A tyrosine in a loop, flanked by two acidic residues, marks the binding site on the target, a DUF488 family protein from Alcaligenaceae. The binder is a nanobody. All structures and effects described here come from computer predictions assessed at the interface, not from measurements.

Target sequence: MNVGIRRVYDPPRSAEGFRVFVDRLWPRGMRKDQLEYDLWEKEIAPTPGLRKWFGHMPARWDEFGKKYRQELEKPETQERLREIIKAAGRRNITLLYGARDAEHNHSLILADAIKRLY

Starting nanobody: QVQLVESGGGLVQAGGSLRLSCAASGAISSLDLMTWFRQAPGKEREFVAAVRWLSSRTTYLPSVKGRFTISRDNAKNTVYLQMSSLKPEDTAVYYCGGHDDGSSSLRLEADYWGQGTQVTVSS

Predicted structure:
């Protein structure tokens, strides 16, 4: 069983399983019925302050990772991650994100955090 | 605000079927996800099923998958829970939940709740 990511503007892959949209804001240019997901969990996305501070700046990636992991370690957030795992059951989990930078976005850190709960 | 009203509960023998309805009214344009939860006496409320308001994707608690079907009729702003092969352990008050954009959780939280409808399954 796998935890992966996909950009919302890329075509869906086979075997994505349980799809969780993990941005705080709706993707630009996308109608509400155009994105197929099982759950939208904006409360596990980075806080607005952390997102704004990061500003998609690759130079800040390492420090962003430390700060975001601290946010994810909060007990209520850990409970939300466990509920995602429970709802997915045996299915794969695919985290849907909007950011353009596929190598420096929060869904990578989030996927790792979910994997550690297995 | 969104108002949710459940109906369709009642007493049924084991193996029987019931269809629950949840009618939504008010400021429903913000709704993203509709859910059913249930709570048996002395137990915590548990998630049962969910359906996206604007798509066909559904999610079920594993223990009810294959027996329960959630569906919606957006022309009537109504969500249904068709329950079949009912067991005494399905006895509970069933609540309809509504979730605004990005606020959904499958566990215990909804932005809007109905008053509940009792389902009793006798052996």
């Amino acid at each position: 069983m796998n935890v992966g990511i996909r950009r919302v503007y890329d075509p869906p892959r086979s075997a994505e399983g349980f799809r969780v949209f993990v941005d705080r804001l709706w993707p630009r240019g996308m109608r509400k019925d155009q994105l197929e997901y099982d759950l939208w969990e904006k409360e596990i996305a980075p806080t607005p302050g952390l997102r704004k501070w990061f500003g998609h700046m690759p130079a800040r990636w390492d420090e962003f990772g430390k700060k975001y992991r601290q946010e994810l370690e909060k007990p209520e957030t850990q409970e939300r991650l466990r509920e995602i795992i429970k709802a997915a059951g045996r299915r794969n989990i695919t985290l849907l994100y909007g950011a353009r930078d596929a190598e420096h976005n929060h869904s990578l850190i989030l996927a790792d955090a979910i994997k550690r709960l297995y | 605000q969104v108002q949710l009203v459940e109906s369709g509960g009642g007493l049924v023998q084991a193996g029987g079927s019931l269809r629950l309805s949840c009618a939504a009214s008010g400021a429903i344009s913000s709704l993203d996800l509709m859910t059913w939860f249930r709570q048996a006496p002395g137990k915590e409320r548990e998630f049962v099923a969910a359906v996206r308001w604007l798509s066909s994707r559904t999610t079920y608690l594993p223990s009810v998958k294959g027996r329960f079907t959630i569906s919606r009729d957006n022309a009537k702003n109504t969500v249904y829970l068709q329950m079949s092969s009912l067991k005494p352990e399905d006895t509970a008050v069933y609540y309809c939940g509504g979730h605004d954009d990005g606020s959904s959780s499958l566990r215990l939280e909804a932005d809007y709740w109905g008053q509940g409808t009792q389902v009793t399954v006798s052996s």

Numbering is sequential along each chain and follows no antibody scheme. Initially, the target's tyrosine, Y37, meets binder D32 in CDR1 and R52 and R57 in CDR2, while CDR3 reaches the target's L39–W40 strand and the helix carrying E83. Each step changes the baseline, the best binder so far, and is compared with it.

## Step 1: R107->F

Predicted affinity increases with R107->F in CDR3, and the change is kept. The arginine forms salt bridges with target E79 and E83; phenylalanine gives these up and rests against E83, K86 and A87. Nonpolar contact along this helix may be worth more than exposed charge pairs.

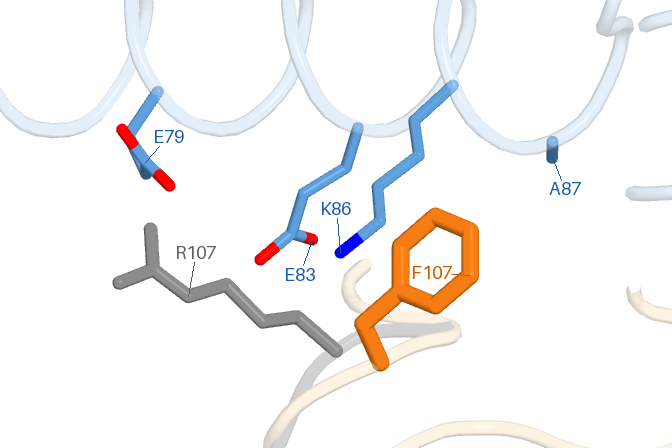
R107->F, with the old side chain gray, the new one orange, and target E79, E83, K86 and A87 blue. These views use one predicted model apiece and draw its polar contacts as dashes; the text counts only contacts that most of the models share.

## Step 2: CDR2 and CDR3

R52->K/D101->Y/G102->Q/F107->W comes out far behind in the prediction. In the baseline, binder R52 hydrogen-bonds to target L35 and Y37, and binder D101 pairs with target K32. The variant alters both and enlarges positions 102 and 107, but it cannot be placed reliably, leaving the cause unresolved.

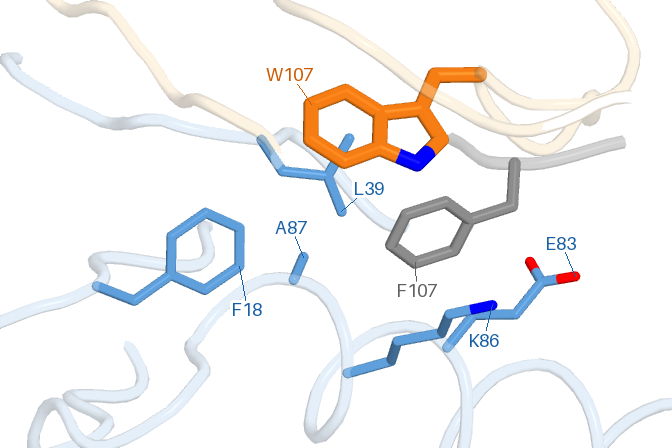
F107->W, overlaid on the baseline pose, near target F18, L39, E83, K86 and A87.

## Step 3: All three CDRs

Predicted affinity is much lower for S30->T/D32->S/R57->Y/D101->T. This set replaces the binder side chains that bond to target Y37 (D32), D38 (R57) and K32 (D101); S30 only grazes the target. No dependable complex emerges, and no single change can be blamed.

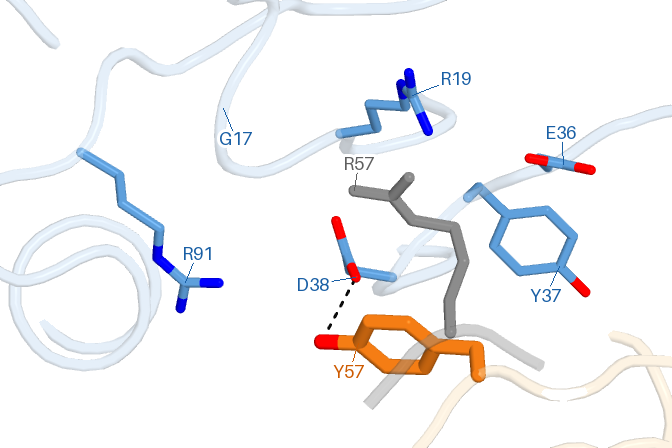
R57->Y beside target G17, R19, E36, Y37 and D38.

## Step 4: R52->Q

R52->Q alone is computed to be strongly unfavorable. The arginine lies against target Y37 and hydrogen-bonds to its side chain and to the backbone of L35 and Y37. The shorter, neutral glutamine may not sustain that arrangement here, though its placement is too uncertain to tell.

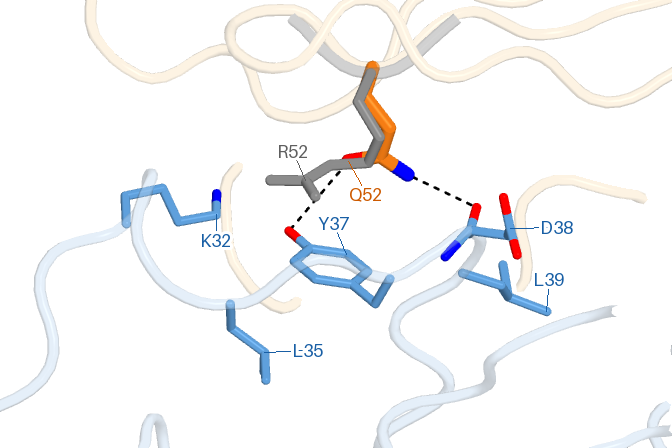
R52->Q near target L35, Y37 and D38.

## Step 5: T59->N

T59->N in CDR2 comes out ahead in the prediction and joins the baseline. Asparagine preserves threonine's contact with target F18 and adds hydrogen bonds to target D38 and R91. An amide both donates and accepts hydrogen bonds, which plausibly suits these oppositely charged neighbors.

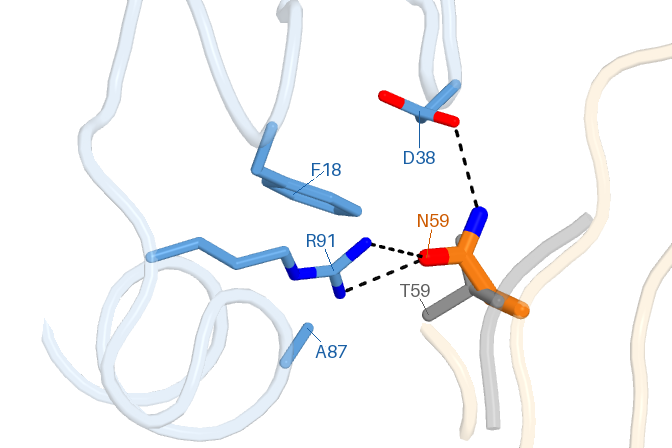
T59->N with target F18, D38 and R91.

## Step 6: R52->Q with N59 present

On the updated baseline, R52->Q sharply decreases predicted affinity. Glutamine still touches target Y37, but trades arginine's hydrogen bonds to L35 and Y37 for bonding to the D38 backbone. Binder S55 also loses its hydrogen bond to target E36, suggesting a wider disturbance of CDR2.

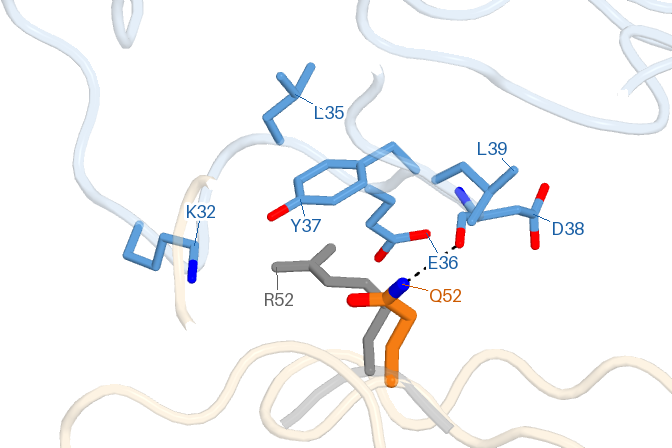
R52->Q alongside target L35, E36, Y37 and D38.

## Step 7: CDR2 and position 108

Predicted affinity is higher with R52->Q/L54->A/S55->T/L108->R, and all four changes carry forward. This time Q52 retains the hydrogen bonds to the target backbone at L35 and Y37. The smaller A54 keeps contact with target K32 but leaves D33, while T55 exchanges serine's hydrogen bond to target E36 for packing against D33 and E36.

In CDR3, R108 adds a salt bridge to target E83, which leucine merely rests on, and binder R57 gains one to target E36. Better charge pairing and a refitted CDR2 may both contribute, but their shares cannot be separated.

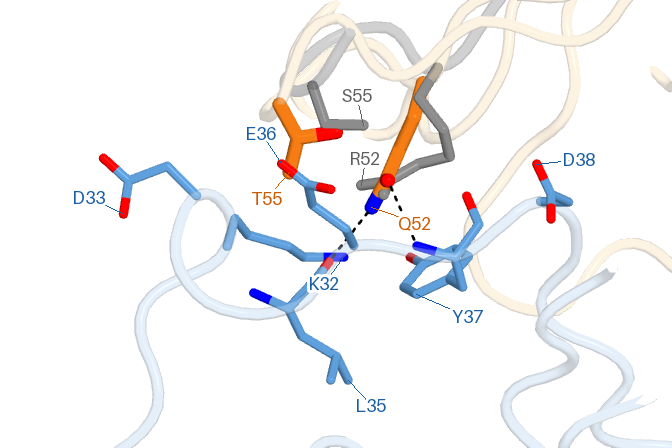
R52->Q/S55->T among target K32, D33, L35, E36 and Y37.

## Step 8: The middle of CDR3

G102->A/S104->Y/S105->N/L106->A falls far behind in the prediction. Binder A102 and Y104 make backbone hydrogen bonds to target W40 and E41, but the serines' bonds to target R80 and E83 disappear. A106 barely reaches target L39, whereas leucine packs against both F18 and L39. Binder Q52 also loses its bond to target L35. Together, the losses appear to outweigh the gains.

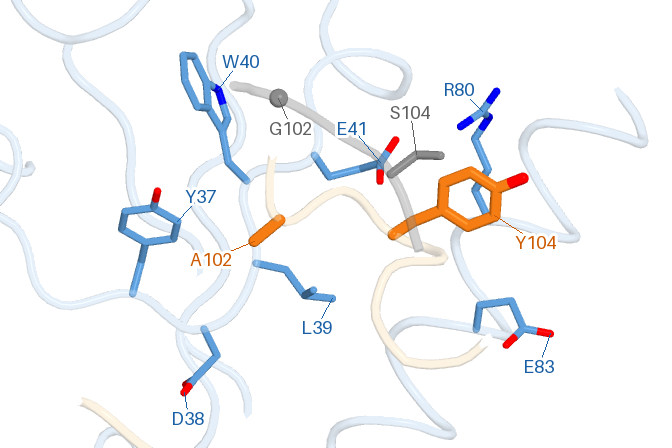
G102->A/S104->Y near target L39, W40, E41, R80 and E83.

## Step 9: L33->I

Predicted affinity is essentially unchanged by L33->I in CDR1, so leucine stays. Leucine only brushes target D38, and isoleucine makes similarly faint contact with Y37, D38 and L39, consistent with a conservative swap at a lightly engaged position.

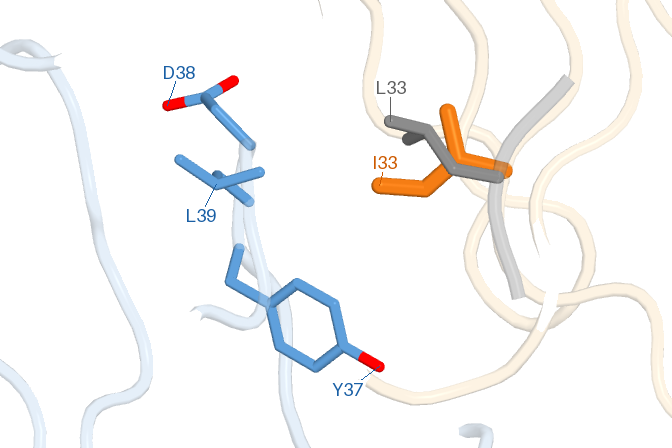
L33->I beside target Y37, D38 and L39.

## Step 10: D32->M

With D32->M, predicted affinity decreases steeply. Aspartate hydrogen-bonds to target Y37; methionine instead lies against target W26 and K32, and the binder shifts. New contacts form, including a salt bridge from binder E46 to target K86, but binder Q52 and R57 lose their bonds to the target backbone at L35 and G17. The aspartate probably helps hold the binder in register.

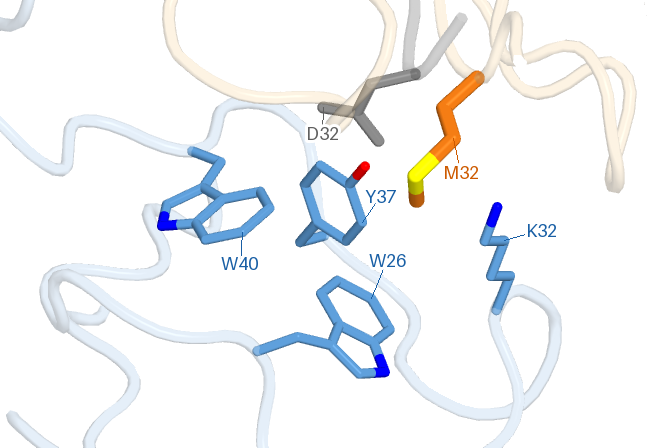
D32->M with target W26, K32, Y37 and W40.

## Step 11: R57->K

R57->K is computed to be highly unfavorable. Arginine forms salt bridges with target E36 and D38 and hydrogen-bonds to the G17 backbone. Of these bonds, lysine keeps only the D38 bridge, and it sits near the target's positive R91. Backbone bonding by binder Q52 also rearranges. Charge alone seems insufficient without arginine's broad guanidinium group.

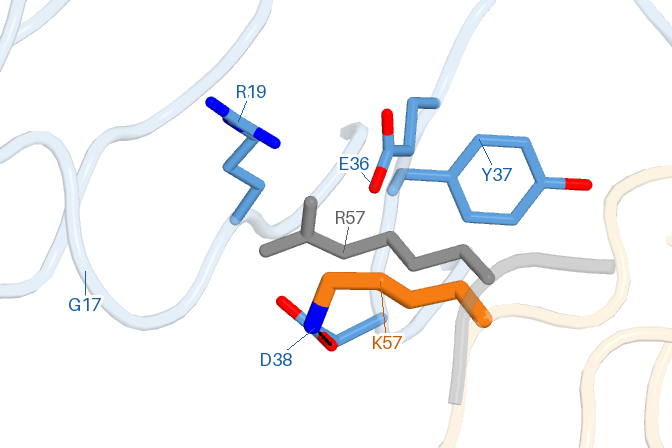
R57->K facing target G17, R19, E36, Y37 and D38.

## Step 12: CDR1 and CDR3

D32->Y/G102->R/S103->Y/S104->T gives far lower predicted affinity. In the baseline, binder D32 and S104 hydrogen-bond to target Y37 and R80, while G102 and S103 skim the target around W40. Crowding or lost bonds could be responsible, but there is no trustworthy pose to show which.

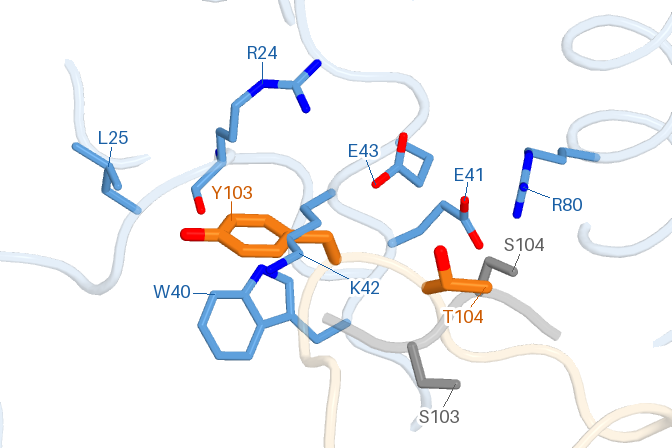
S103->Y/S104->T, superposed on the baseline pose, near target W40, E41, K42 and R80.

## Step 13: N59->K

The prediction puts N59->K far behind. Asparagine hydrogen-bonds to target R91, and lysine would bring a positive charge toward that arginine while offering no acceptor. Repulsion is plausible, although the variant's binding geometry is unresolved.

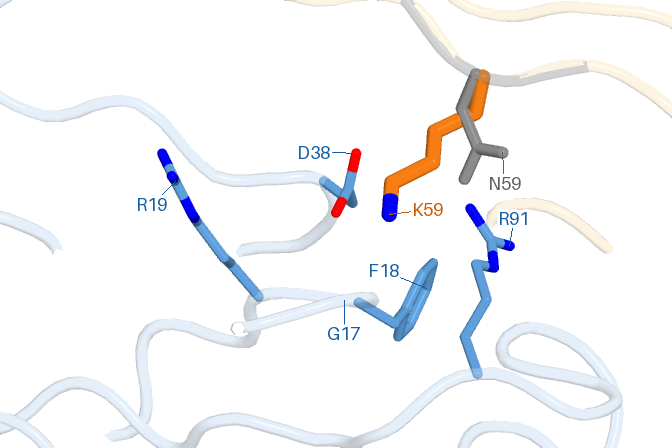
N59->K, laid onto the baseline pose, with target F18, D38 and R91.

## Step 14: L106->N

Predicted affinity decreases greatly with L106->N. Leucine sits against target F18 and L39, whereas asparagine makes only glancing contact with L39 and E41. Binder F107 picks up target F18, but binder D101 leaves target W40. A polar amide appears poorly matched to this hydrophobic patch.

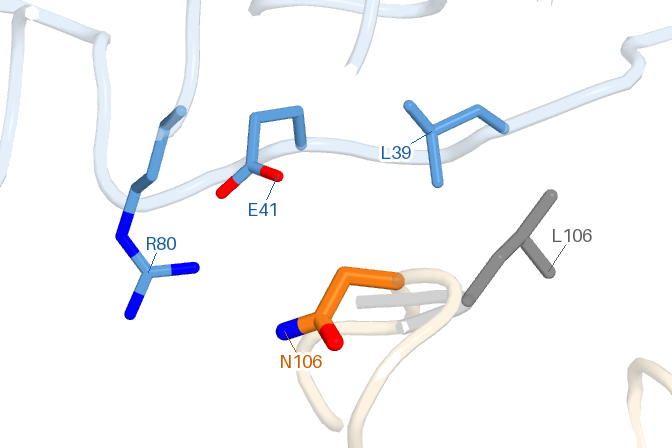
L106->N, with the baseline binder laid onto the new pose, near target L39, E41 and R80.

## Step 15: R57->Y

On its own, R57->Y is computed to be very unfavorable. Tyrosine cannot reproduce arginine's salt bridges to target E36 and D38. No reliable pose is available, but the result agrees with the lysine variant in pointing to a need for both charge and shape.

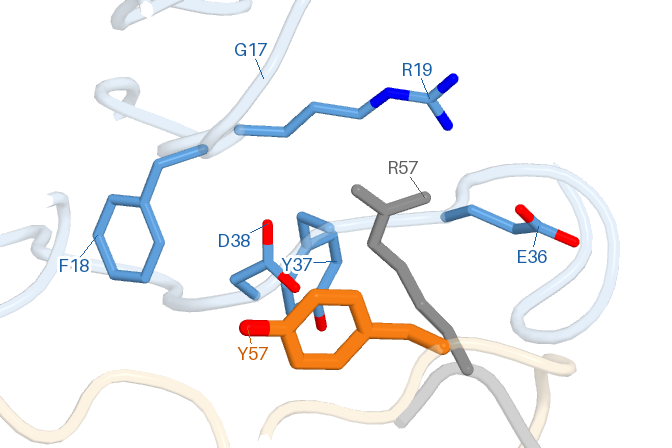
R57->Y, overlaid on the baseline pose, beside target G17, E36, Y37 and D38.

## Step 16: D101->W

D101->W increases predicted affinity and enters the baseline. Aspartate forms a salt bridge with target K32 and touches W40; tryptophan forgoes the bridge and packs against W26, K32 and W40. Its large ring probably suits the surface formed by these aromatics and the lysine's aliphatic stem. Binder G102 and S104 also gain hydrogen bonds to target K42, and binder A54 reaches target D33.

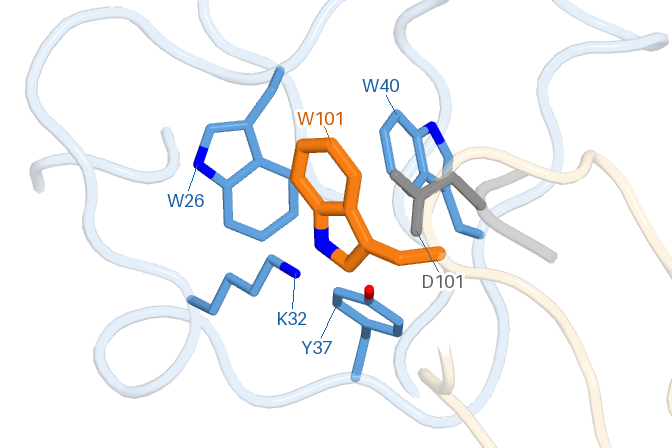
D101->W among target W26, K32, Y37 and W40.

## Step 17: Q52->R

Q52->R, which restores the starting residue, comes out far behind in the prediction. Arginine stays against target Y37 but bonds to the backbone at D38 instead of L35 and Y37, and binder F107 loses contact with target D38. Glutamine shows the same switch in step 6, so the bonding pattern may matter more than which residue supplies it.

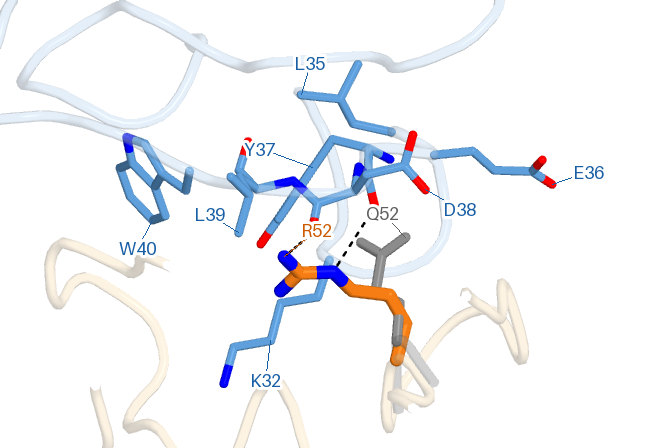
Q52->R near target L35, Y37 and D38.

## Step 18: R57->Y with W101 present

Predicted affinity is again much lower with R57->Y. The variant cannot be positioned with confidence, and W101 apparently does not compensate for removing arginine's bonds to target G17, E36 and D38.

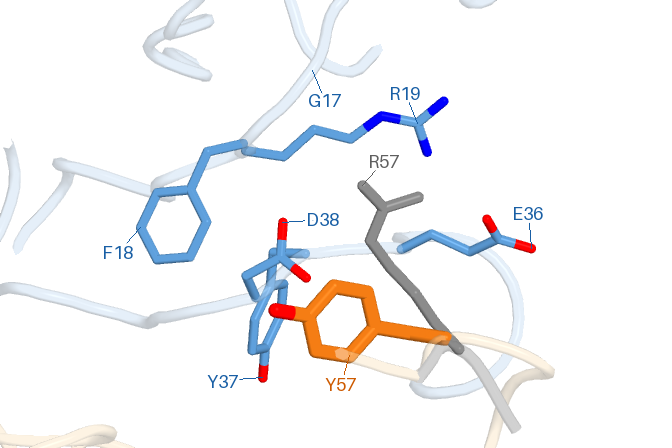
R57->Y, superposed on the baseline pose, with target G17, R19, E36, Y37 and D38.

## The final design and what the target favors

The best design is the baseline from step 16, R52->Q/L54->A/S55->T/T59->N/D101->W/R107->F/L108->R. Its predicted affinity is far higher than that of the start, and its interface is modelled with confidence.

Final nanobody: QVQLVESGGGLVQAGGSLRLSCAASGAISSLDLMTWFRQAPGKEREFVAAVQWATSRTNYLPSVKGRFTISRDNAKNTVYLQMSSLKPEDTAVYYCGGHDWGSSSLFREADYWGQGTQVTVSS

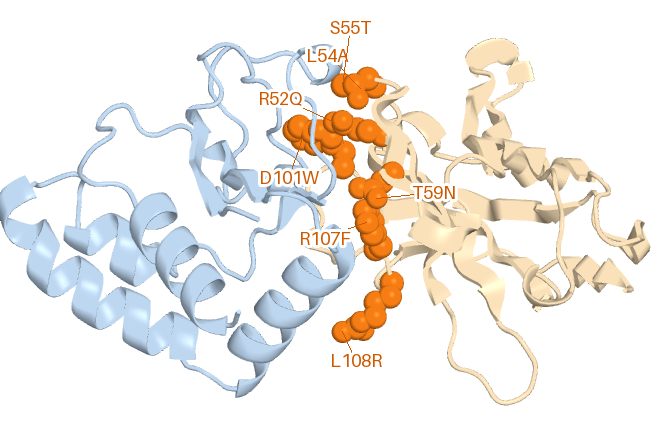
The final complex, with the target pale blue, the binder pale orange, and side chains that differ from the start as orange spheres.

The predictions favor a precise polar grip on the loop around target Y37. That means aspartate at binder position 32 to bond with the tyrosine, arginine at 57 to span target G17, E36 and D38, and asparagine at 59 to meet target D38 and R91. Position 52 does best when it bonds to the target backbone at L35 and Y37, using arginine in the earlier designs and glutamine alongside A54, T55 and R108.

In CDR3, they favor large nonpolar side chains: tryptophan at 101 against target W26, K32 and W40, leucine at 106 and phenylalanine at 107. The partners of the latter two vary between models; in the final one, F107 covers target F18, D38 and L39, while L106 lies against target R80 and E83. Binder R108 pairs with target E83, though its benefit is never isolated.

The predictions argue against replacing binder D32 or R57, placing lysine at 59 or making 106 polar. Combined changes that add bulk at positions 102–105 also fare poorly, and position 52 is best judged together with its neighbors.